The starting design is a 63-residue minibinder that lays two helices across the strands and neighbouring loops of its target, the YcgL domain-containing protein PSPTO_3921.

Target: MKRICSIYRSPKRNEMYLYVLKSDVLKRVPPELLVAFGKPVHAFDLVLSPERALSREDINAVLKNLDSQGYHLQMPPAEDEYIEHLPEELLRRNDPM

Starting binder: MTLEELLRMKIQQLAFGQQLLRDAIAGGGGDSPQEAKNISKRIALVRREIAETKGAIRIERNQ

Structure prediction before any mutation:
């Protein structure tokens, strides 16, 4: 089934993106995550489905998180970035809060 | 935030958008052509913002 999703960019962390269902916007995002993420800046909208490949994320994990918790947090690559402001649990995909 | 930090973030947003576009096209054309068009439109806006930010940095450096 297709999902209409909005992707927001973090103003605090390069390459950190937040996926949400467009209909929910930010309603299901934990307030603690938004404190660390910063004021979300809209970046892109896309239609997601199991057939829609994502180069840096597992599409099935994204859809699962959107369905179960209403958001998916895409973490930046570790190459040039260090995320001191987020608890390590929030940085892991298996602990969405 | 400095202009250099802003430039770096916009360059990464551009790279992310280009990846989303490649993924939409590679999906065998089953996805909406409208999605690819919408992503391309946002990419063009980000490219212009990058050029503007680079110009601002050059002015700040007084070259």
């Amino acid at each position: 089934m297709k999902r209409i999703c909005s992707i927001y960019r973090s103003p605090k962390r390069n390459e950190m993106y937040l996926y949400v269902l467009k209909s929910d916007v930010l309603k299901r995002v934990p307030p603690e995550l938004l404190v660390a993420f910063g004021k979300p800046v809209h970046a892109f909208d896309l239609v997601l489905s199991p057939e829609r490949a994502l180069s840096r994320e597992d599409i099935n994990a994204v859809l699962k998180n959107l369905d179960s918790q209403g958001y998916h947090l895409q973490m930046p690559p570790a190459e040039d970035e260090y995320i001191e402001h987020l608890p390590e649990e929030l940085l892991r995909r298996n602990d969405p809060m | 935030m400095t202009l250099e930090e802003l430039l770096r973030m916009k360059i990464q947003q551009l790279a992310f958008g280009q990846q989303l576009l490649r993924d939409a096209i590679a999906g065998g054309g089953g996805d909406s052509p409208q999605e690819a068009k919408n992503i391309s439109k946002r990419i063009a806006l980000v490219r212009r913002e990058i050029a503007e930010t680079k110009g601002a940095i050059r002015i700040e450096r007084n070259q």

On helix 1, binder F16 and L20 rest against target I7 and F44, flanked by polar contacts. On helix 2, binder E35 pairs with target R52, and binder R42 lies against target F44. Nothing here is measured: every structure and outcome is a computer prediction. Each variant makes one swap in the parent, the best design so far.

## M9->E

Q: Binder M9, on helix 1, touches target P11 and N14. Suppose we introduce M9->E. What happens to binding?

A: It probably weakens, so M9 stays. The variant has no reliable modelled placement. A charged glutamate may be a poor substitute for methionine against the nonpolar proline ring.

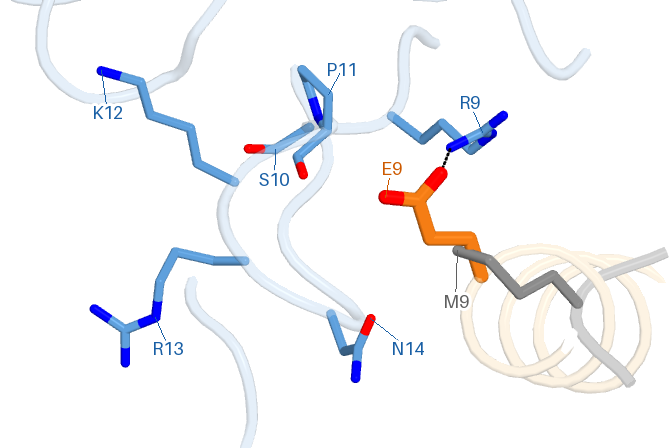
M9->E near target P11 and N14, with the old side chain gray, the new one orange and target residues blue. In every panel, a dashed line is a polar contact in that particular model; some don't hold up in repeat predictions, and the text doesn't count them.

## F16->Y

Q: Binder F16, on helix 1, sits against target I7, Y17 and F44. Does F16->Y tend to improve binding or spoil it?

A: Neither, by the prediction, and the parent stands. Tyrosine keeps those contacts, reaches target R56 and hydrogen-bonds to target Y19 and Q74. Those bonds may only repay the cost of taking its hydroxyl out of water.

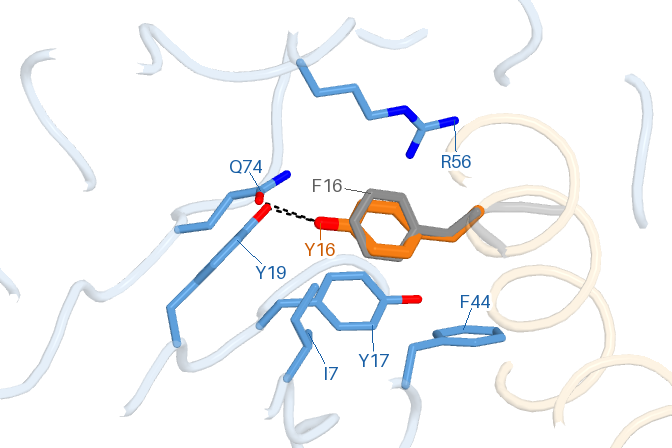
F16->Y among target Y17, Y19, F44 and Q74, with the old binder laid onto the new pose.

## E35->D

Q: Binder E35 touches target L46 and forms a salt bridge with target R52. How does E35->D affect the favourability of binding?

A: It is predicted to rise, and this variant becomes the parent. The binder shifts, and D35 keeps the old contacts while meeting target V47 and hydrogen-bonding to its backbone. The shorter acid may let helix 2 settle closer to that strand.

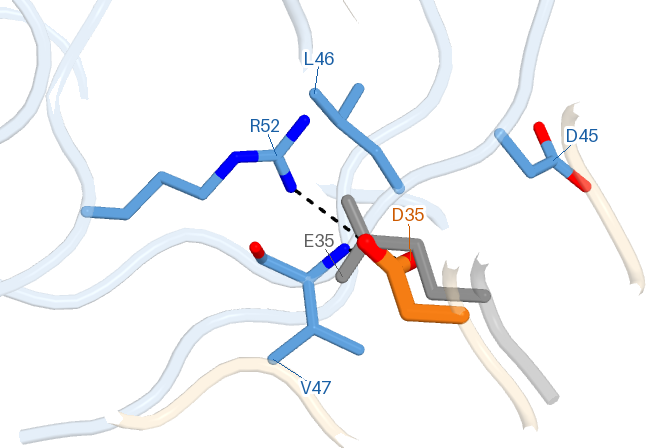
E35->D beside target L46, V47 and R52.

## G29->D

Q: Binder G29, in the loop between the helices, has no lasting target contact. If we make G29->D, what becomes of binding?

A: It is predicted to improve greatly, and D29 is carried forward. The aspartate forms a salt bridge with target R52. An arginine can engage several acids, so this probably complements binder D35.

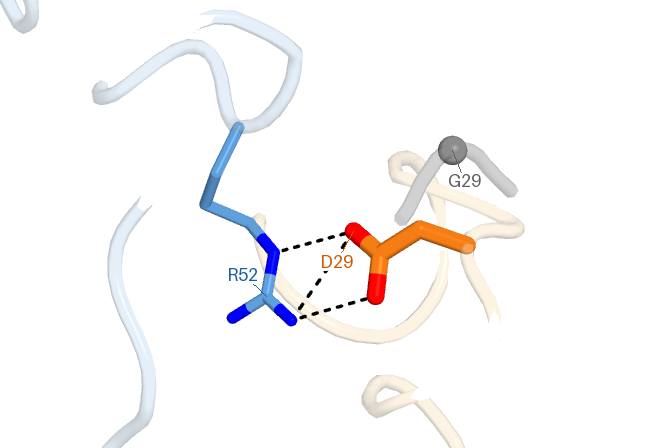
G29->D beside target R52.

## A24->D

Q: Binder A24, on helix 1, only grazes target R52. Is A24->D likely to help binding or hurt it?

A: It hurts badly in the model, so A24 stays. D24 pairs with target R52, but binder D29 loses its own bridge there, and binder D23 and D31 lose contact with target L54 and V47, respectively. The new acid seems to compete for an arginine that is already well served.

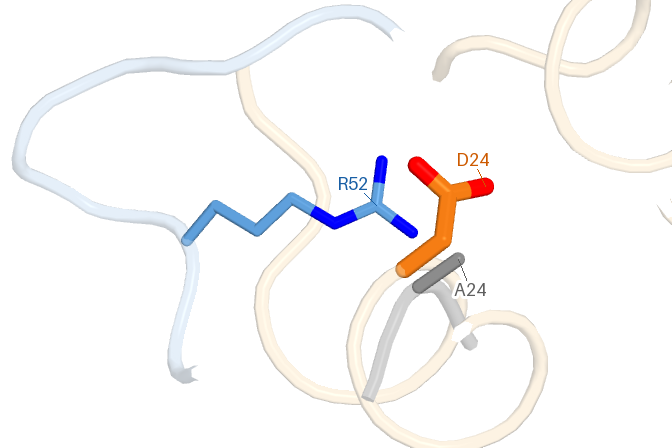
A24->D beside target R52.

## Q12->N

Q: Binder Q12, on helix 1, touches target N14 and E15 and hydrogen-bonds to target Y17. Does Q12->N make binding more or less favourable?

A: Predicted binding is about the same, and Q12 remains. Asparagine still touches target E15 and bonds to target N14 instead of Y17. This looks like an even trade of polar contacts.

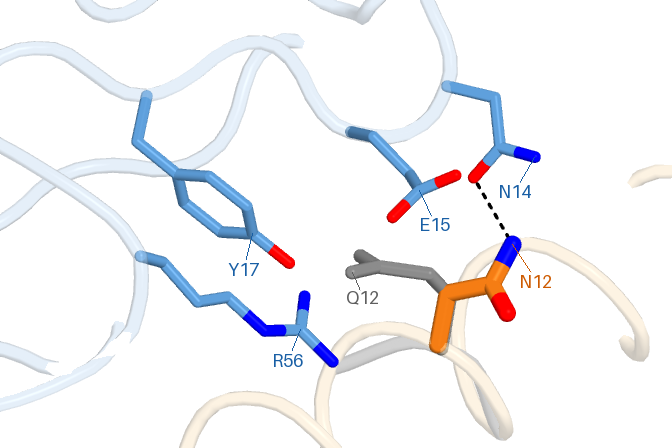
Q12->N near target N14, E15 and Y17.

## D31->E

Q: Binder D31, early in helix 2, pairs with target K2 and rests on target V47. Suppose we lengthen it with D31->E. How does binding respond?

A: It probably weakens, and the parent is unchanged. Glutamate makes the same contacts, so they do not explain the drop.

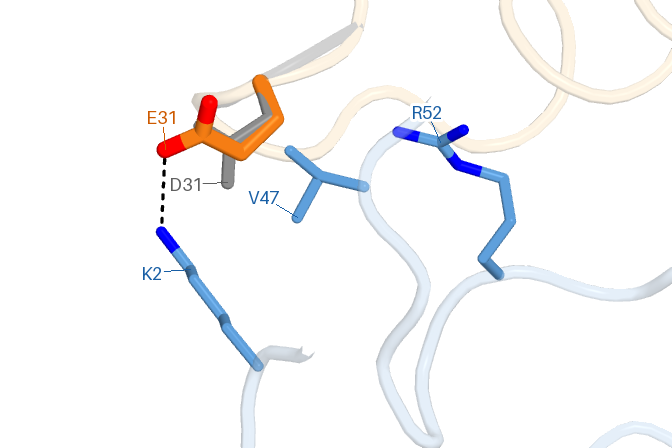
D31->E near target K2 and V47, with the old binder laid onto the new pose.

## Q12->K

Q: Binder Q12 lies against target N14, E15 and Y17. Does Q12->K tend to strengthen binding or weaken it?

A: It seems to do neither in the model, so Q12 stays. Lysine forms salt bridges with target E15 and E79 but gives up target N14 and Y17. The charge pairs may be worth no more than the contacts they replace.

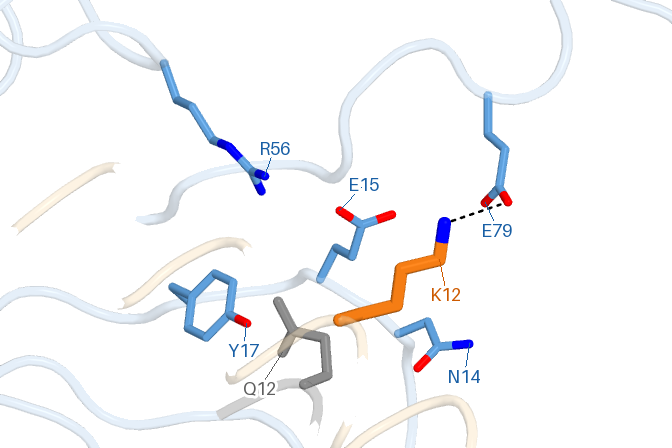
Q12->K near target E15, Y17 and E79.

## K10->A

Q: Binder K10, on helix 1, sits near target R9, another positive charge. What does K10->A do to the favourability of binding?

A: It goes down in the prediction, and K10 is retained. Alanine makes no steady contact, the binder shifts, and its M9 loses target N14. Removing a repulsion ought to help, so the lysine may matter indirectly, perhaps by positioning the helix.

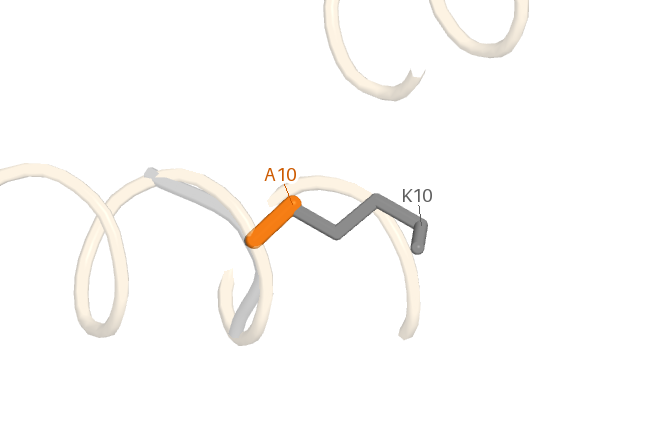
K10->A, with the old binder laid onto the new pose and no target residue close enough to draw.

## I39->A

Q: Binder I39, on helix 2, presses against target F44. Say we introduce I39->A. What happens to binding?

A: It is expected to weaken sharply, so I39 stays. The model cannot place this variant with confidence. Alanine is probably too small to cover the aromatic ring, leaving a gap in the hydrophobic contact.

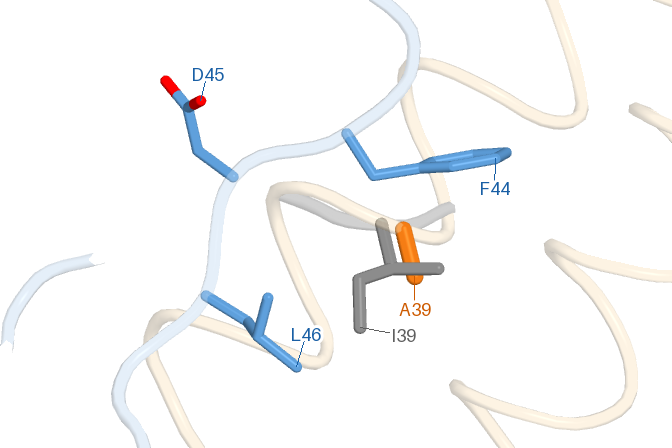
I39->A near target F44, D45 and L46, with the variant laid onto the parent's pose.

## F16->Y with D29 and D35

Q: In the current parent, binder F16 still touches target I7, Y17 and F44. Does F16->Y improve or spoil binding here?

A: Again the prediction is about level, and F16 remains. Tyrosine bonds to target Y19 and Q74 as before. The aromatic ring common to both residues seems to be what counts.

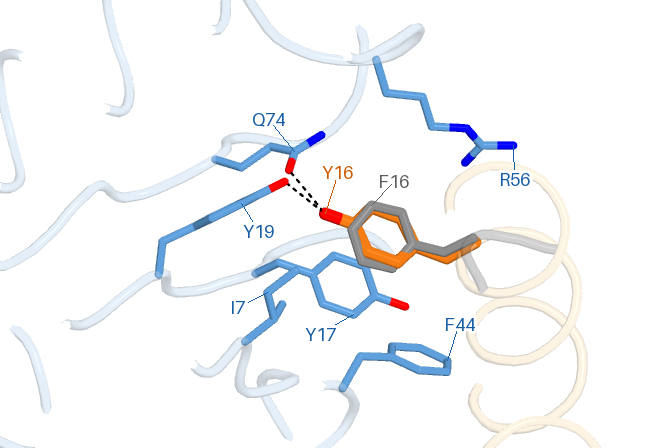
F16->Y among target I7, Y17, Y19, F44 and Q74.

## Q13->N

Q: Binder Q13, on helix 1, hydrogen-bonds to target R9 and touches target A43 and F44. How favourable is binding after Q13->N?

A: Less so, by the prediction, and Q13 stays. Asparagine still touches target R9 but bonds to target Y17 instead, leaving A43 and F44 behind. Glutamine's extra carbon probably supplies the reach to span these strands.

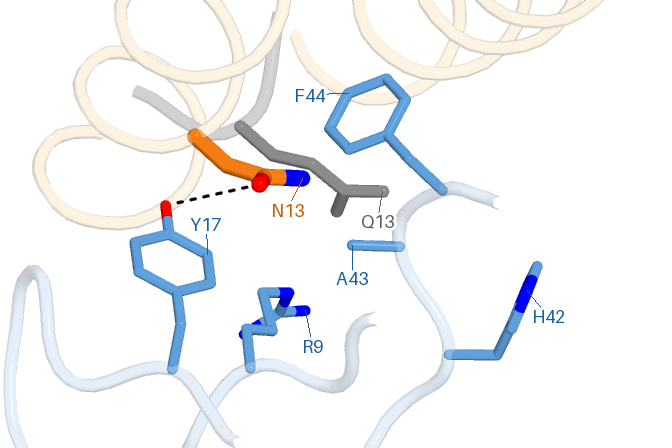
Q13->N among target R9, Y17, A43 and F44.

## S32->W

Q: Binder S32, on helix 2, just brushes target R52. Suppose we make S32->W. What follows for binding?

A: It is predicted to weaken greatly, and the parent stands. Tryptophan also only skims target R52, so the contacts offer no explanation. Its bulk might disturb the start of the helix.

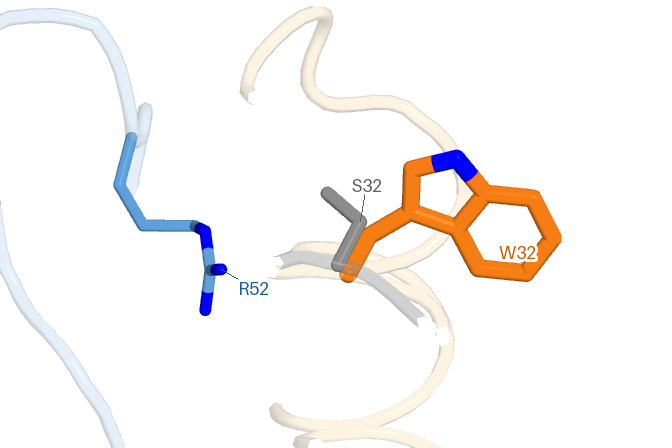
S32->W beside target R52.

## L20->M

Q: Binder L20, on helix 1, leans on target F44. Does L20->M tend to help binding or harm it?

A: In this parent it severely harms predicted binding, and the swap is not taken. No trustworthy bound arrangement emerges, so there are no new contacts to explain the result.

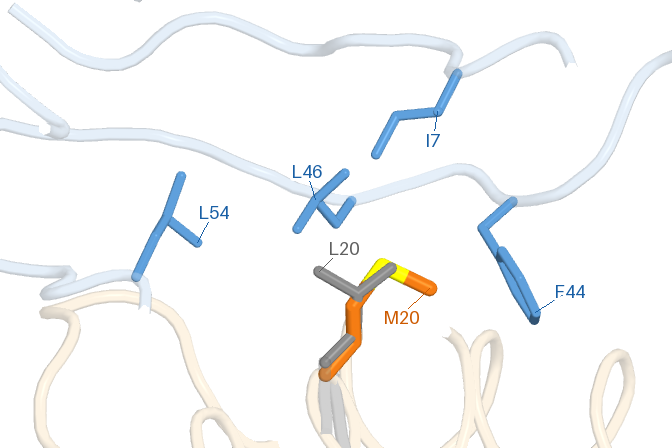
L20->M near target I7, F44 and L54, with the variant laid onto the parent's pose.

## R42->F

Q: Binder R42, on helix 2, hydrogen-bonds to target H42 and the backbone of H42 and A43, and touches target F44. How does R42->F change the favourability of binding?

A: It is predicted to rise, and F42 joins the parent. The ring lies against target R9, A43 and F44. Binder E49 gains a salt bridge with target R9, and binder N38 bonds to the backbone of target D45. Better nonpolar packing and less positive charge near target R9 may outweigh the lost hydrogen bonds.

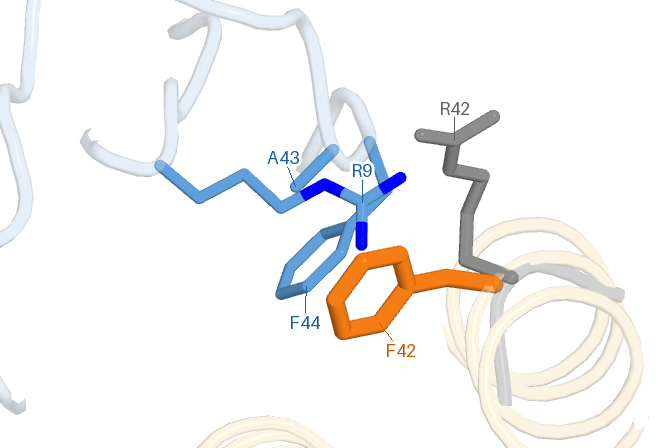
R42->F beside target R9, A43 and F44, with the old binder laid onto the new pose.

## D31->T

Q: Binder D31 still pairs with target K2 and touches target V47. If we introduce D31->T, what happens to binding?

A: It probably weakens, so D31 stays. Threonine finds no steady partner, and binder Q19 and D23 lose hydrogen bonds to target S55. Losing the charge may contribute, though the glutamate variant suggests that charge alone is not enough.

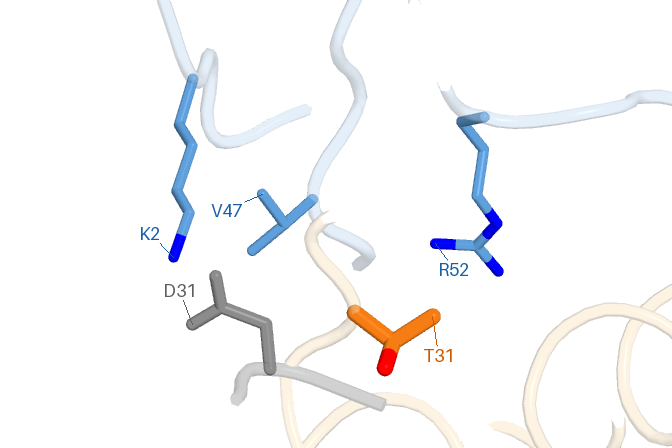
D31->T near target K2, V47 and R52.

## L20->M with F42

Q: Binder L20 still rests on target F44, now in a parent carrying F42. Is L20->M likely to improve binding or spoil it?

A: Here it improves predicted binding, and M20 is carried forward. Methionine keeps target F44 and also reaches target L54. The two parents given this swap differ only at position 42, so binder F42 may seat the helices in a way that suits the longer, more flexible side chain.

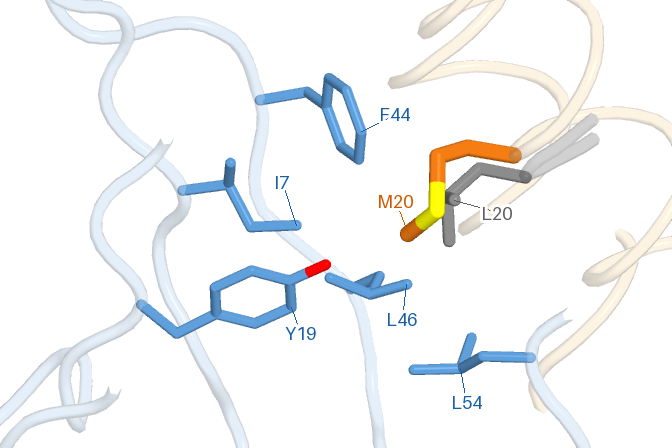
L20->M among target I7, F44, L46 and L54.

## D31->Y

Q: Binder D31 retains its contacts with target K2 and V47. How is the favourability of binding affected by D31->Y?

A: It falls in the model, and the parent keeps D31. Tyrosine has no lasting hold on the target, and binder D29 loses its bridge to target R52. Taken with glutamate and threonine, this suggests that the position needs both a negative charge and a short side chain.

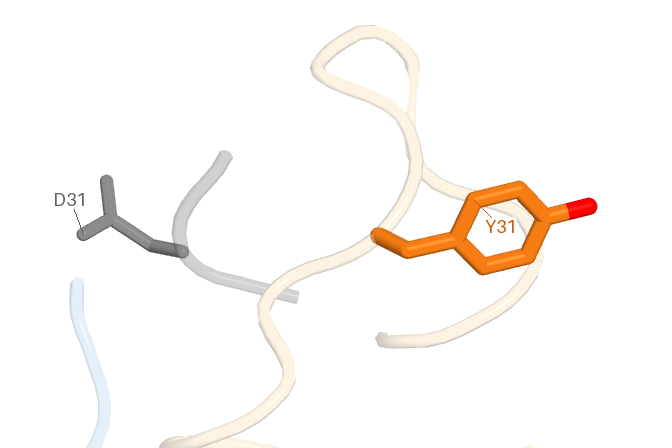
D31->Y, with the old binder laid onto the new pose and no target residue close enough to draw.

## What this target wants

The best design combines E35->D, G29->D, R42->F and L20->M. It ranks far above the start in predicted binding, and its interface is modelled with confidence.

Final binder: MTLEELLRMKIQQLAFGQQMLRDAIAGGDGDSPQDAKNISKFIALVRREIAETKGAIRIERNQ

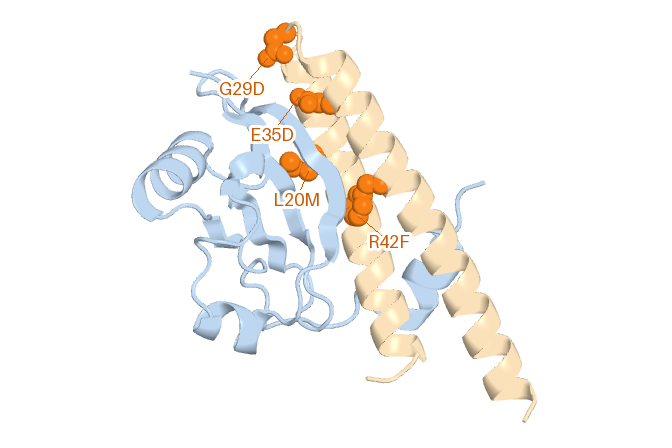
The whole final complex, with the target pale blue, the binder pale orange and the side chains that differ from the start as orange spheres.

The predictions favour a hydrophobic cluster around target F44. The binder supplies an aromatic ring at 16 (F or Y), the bulk of isoleucine at 39 and phenylalanine at 42. Methionine at 20 is favoured with binder F42 but strongly disfavoured with R42, so these positions are best judged together.

Around that cluster, the predictions favour short, well-placed acids: binder D29 and D35 for target R52, and binder D31 for target K2. Binder Q13 and E49 engage target R9, with glutamine preferred to the shorter asparagine at 13. Binder Q19 and D23 bond to target S55, though no swap tests them. Binder position 12 is more forgiving, accepting Q, N or K.

The binder swaps to avoid, by these predictions, are glutamate at 9, a competing acid at 24, tryptophan at 32, alanine at 10 or 39, and any of the tested replacements for D31. An added salt bridge or hydrogen bond does not by itself improve predicted binding, so weigh each against what it displaces.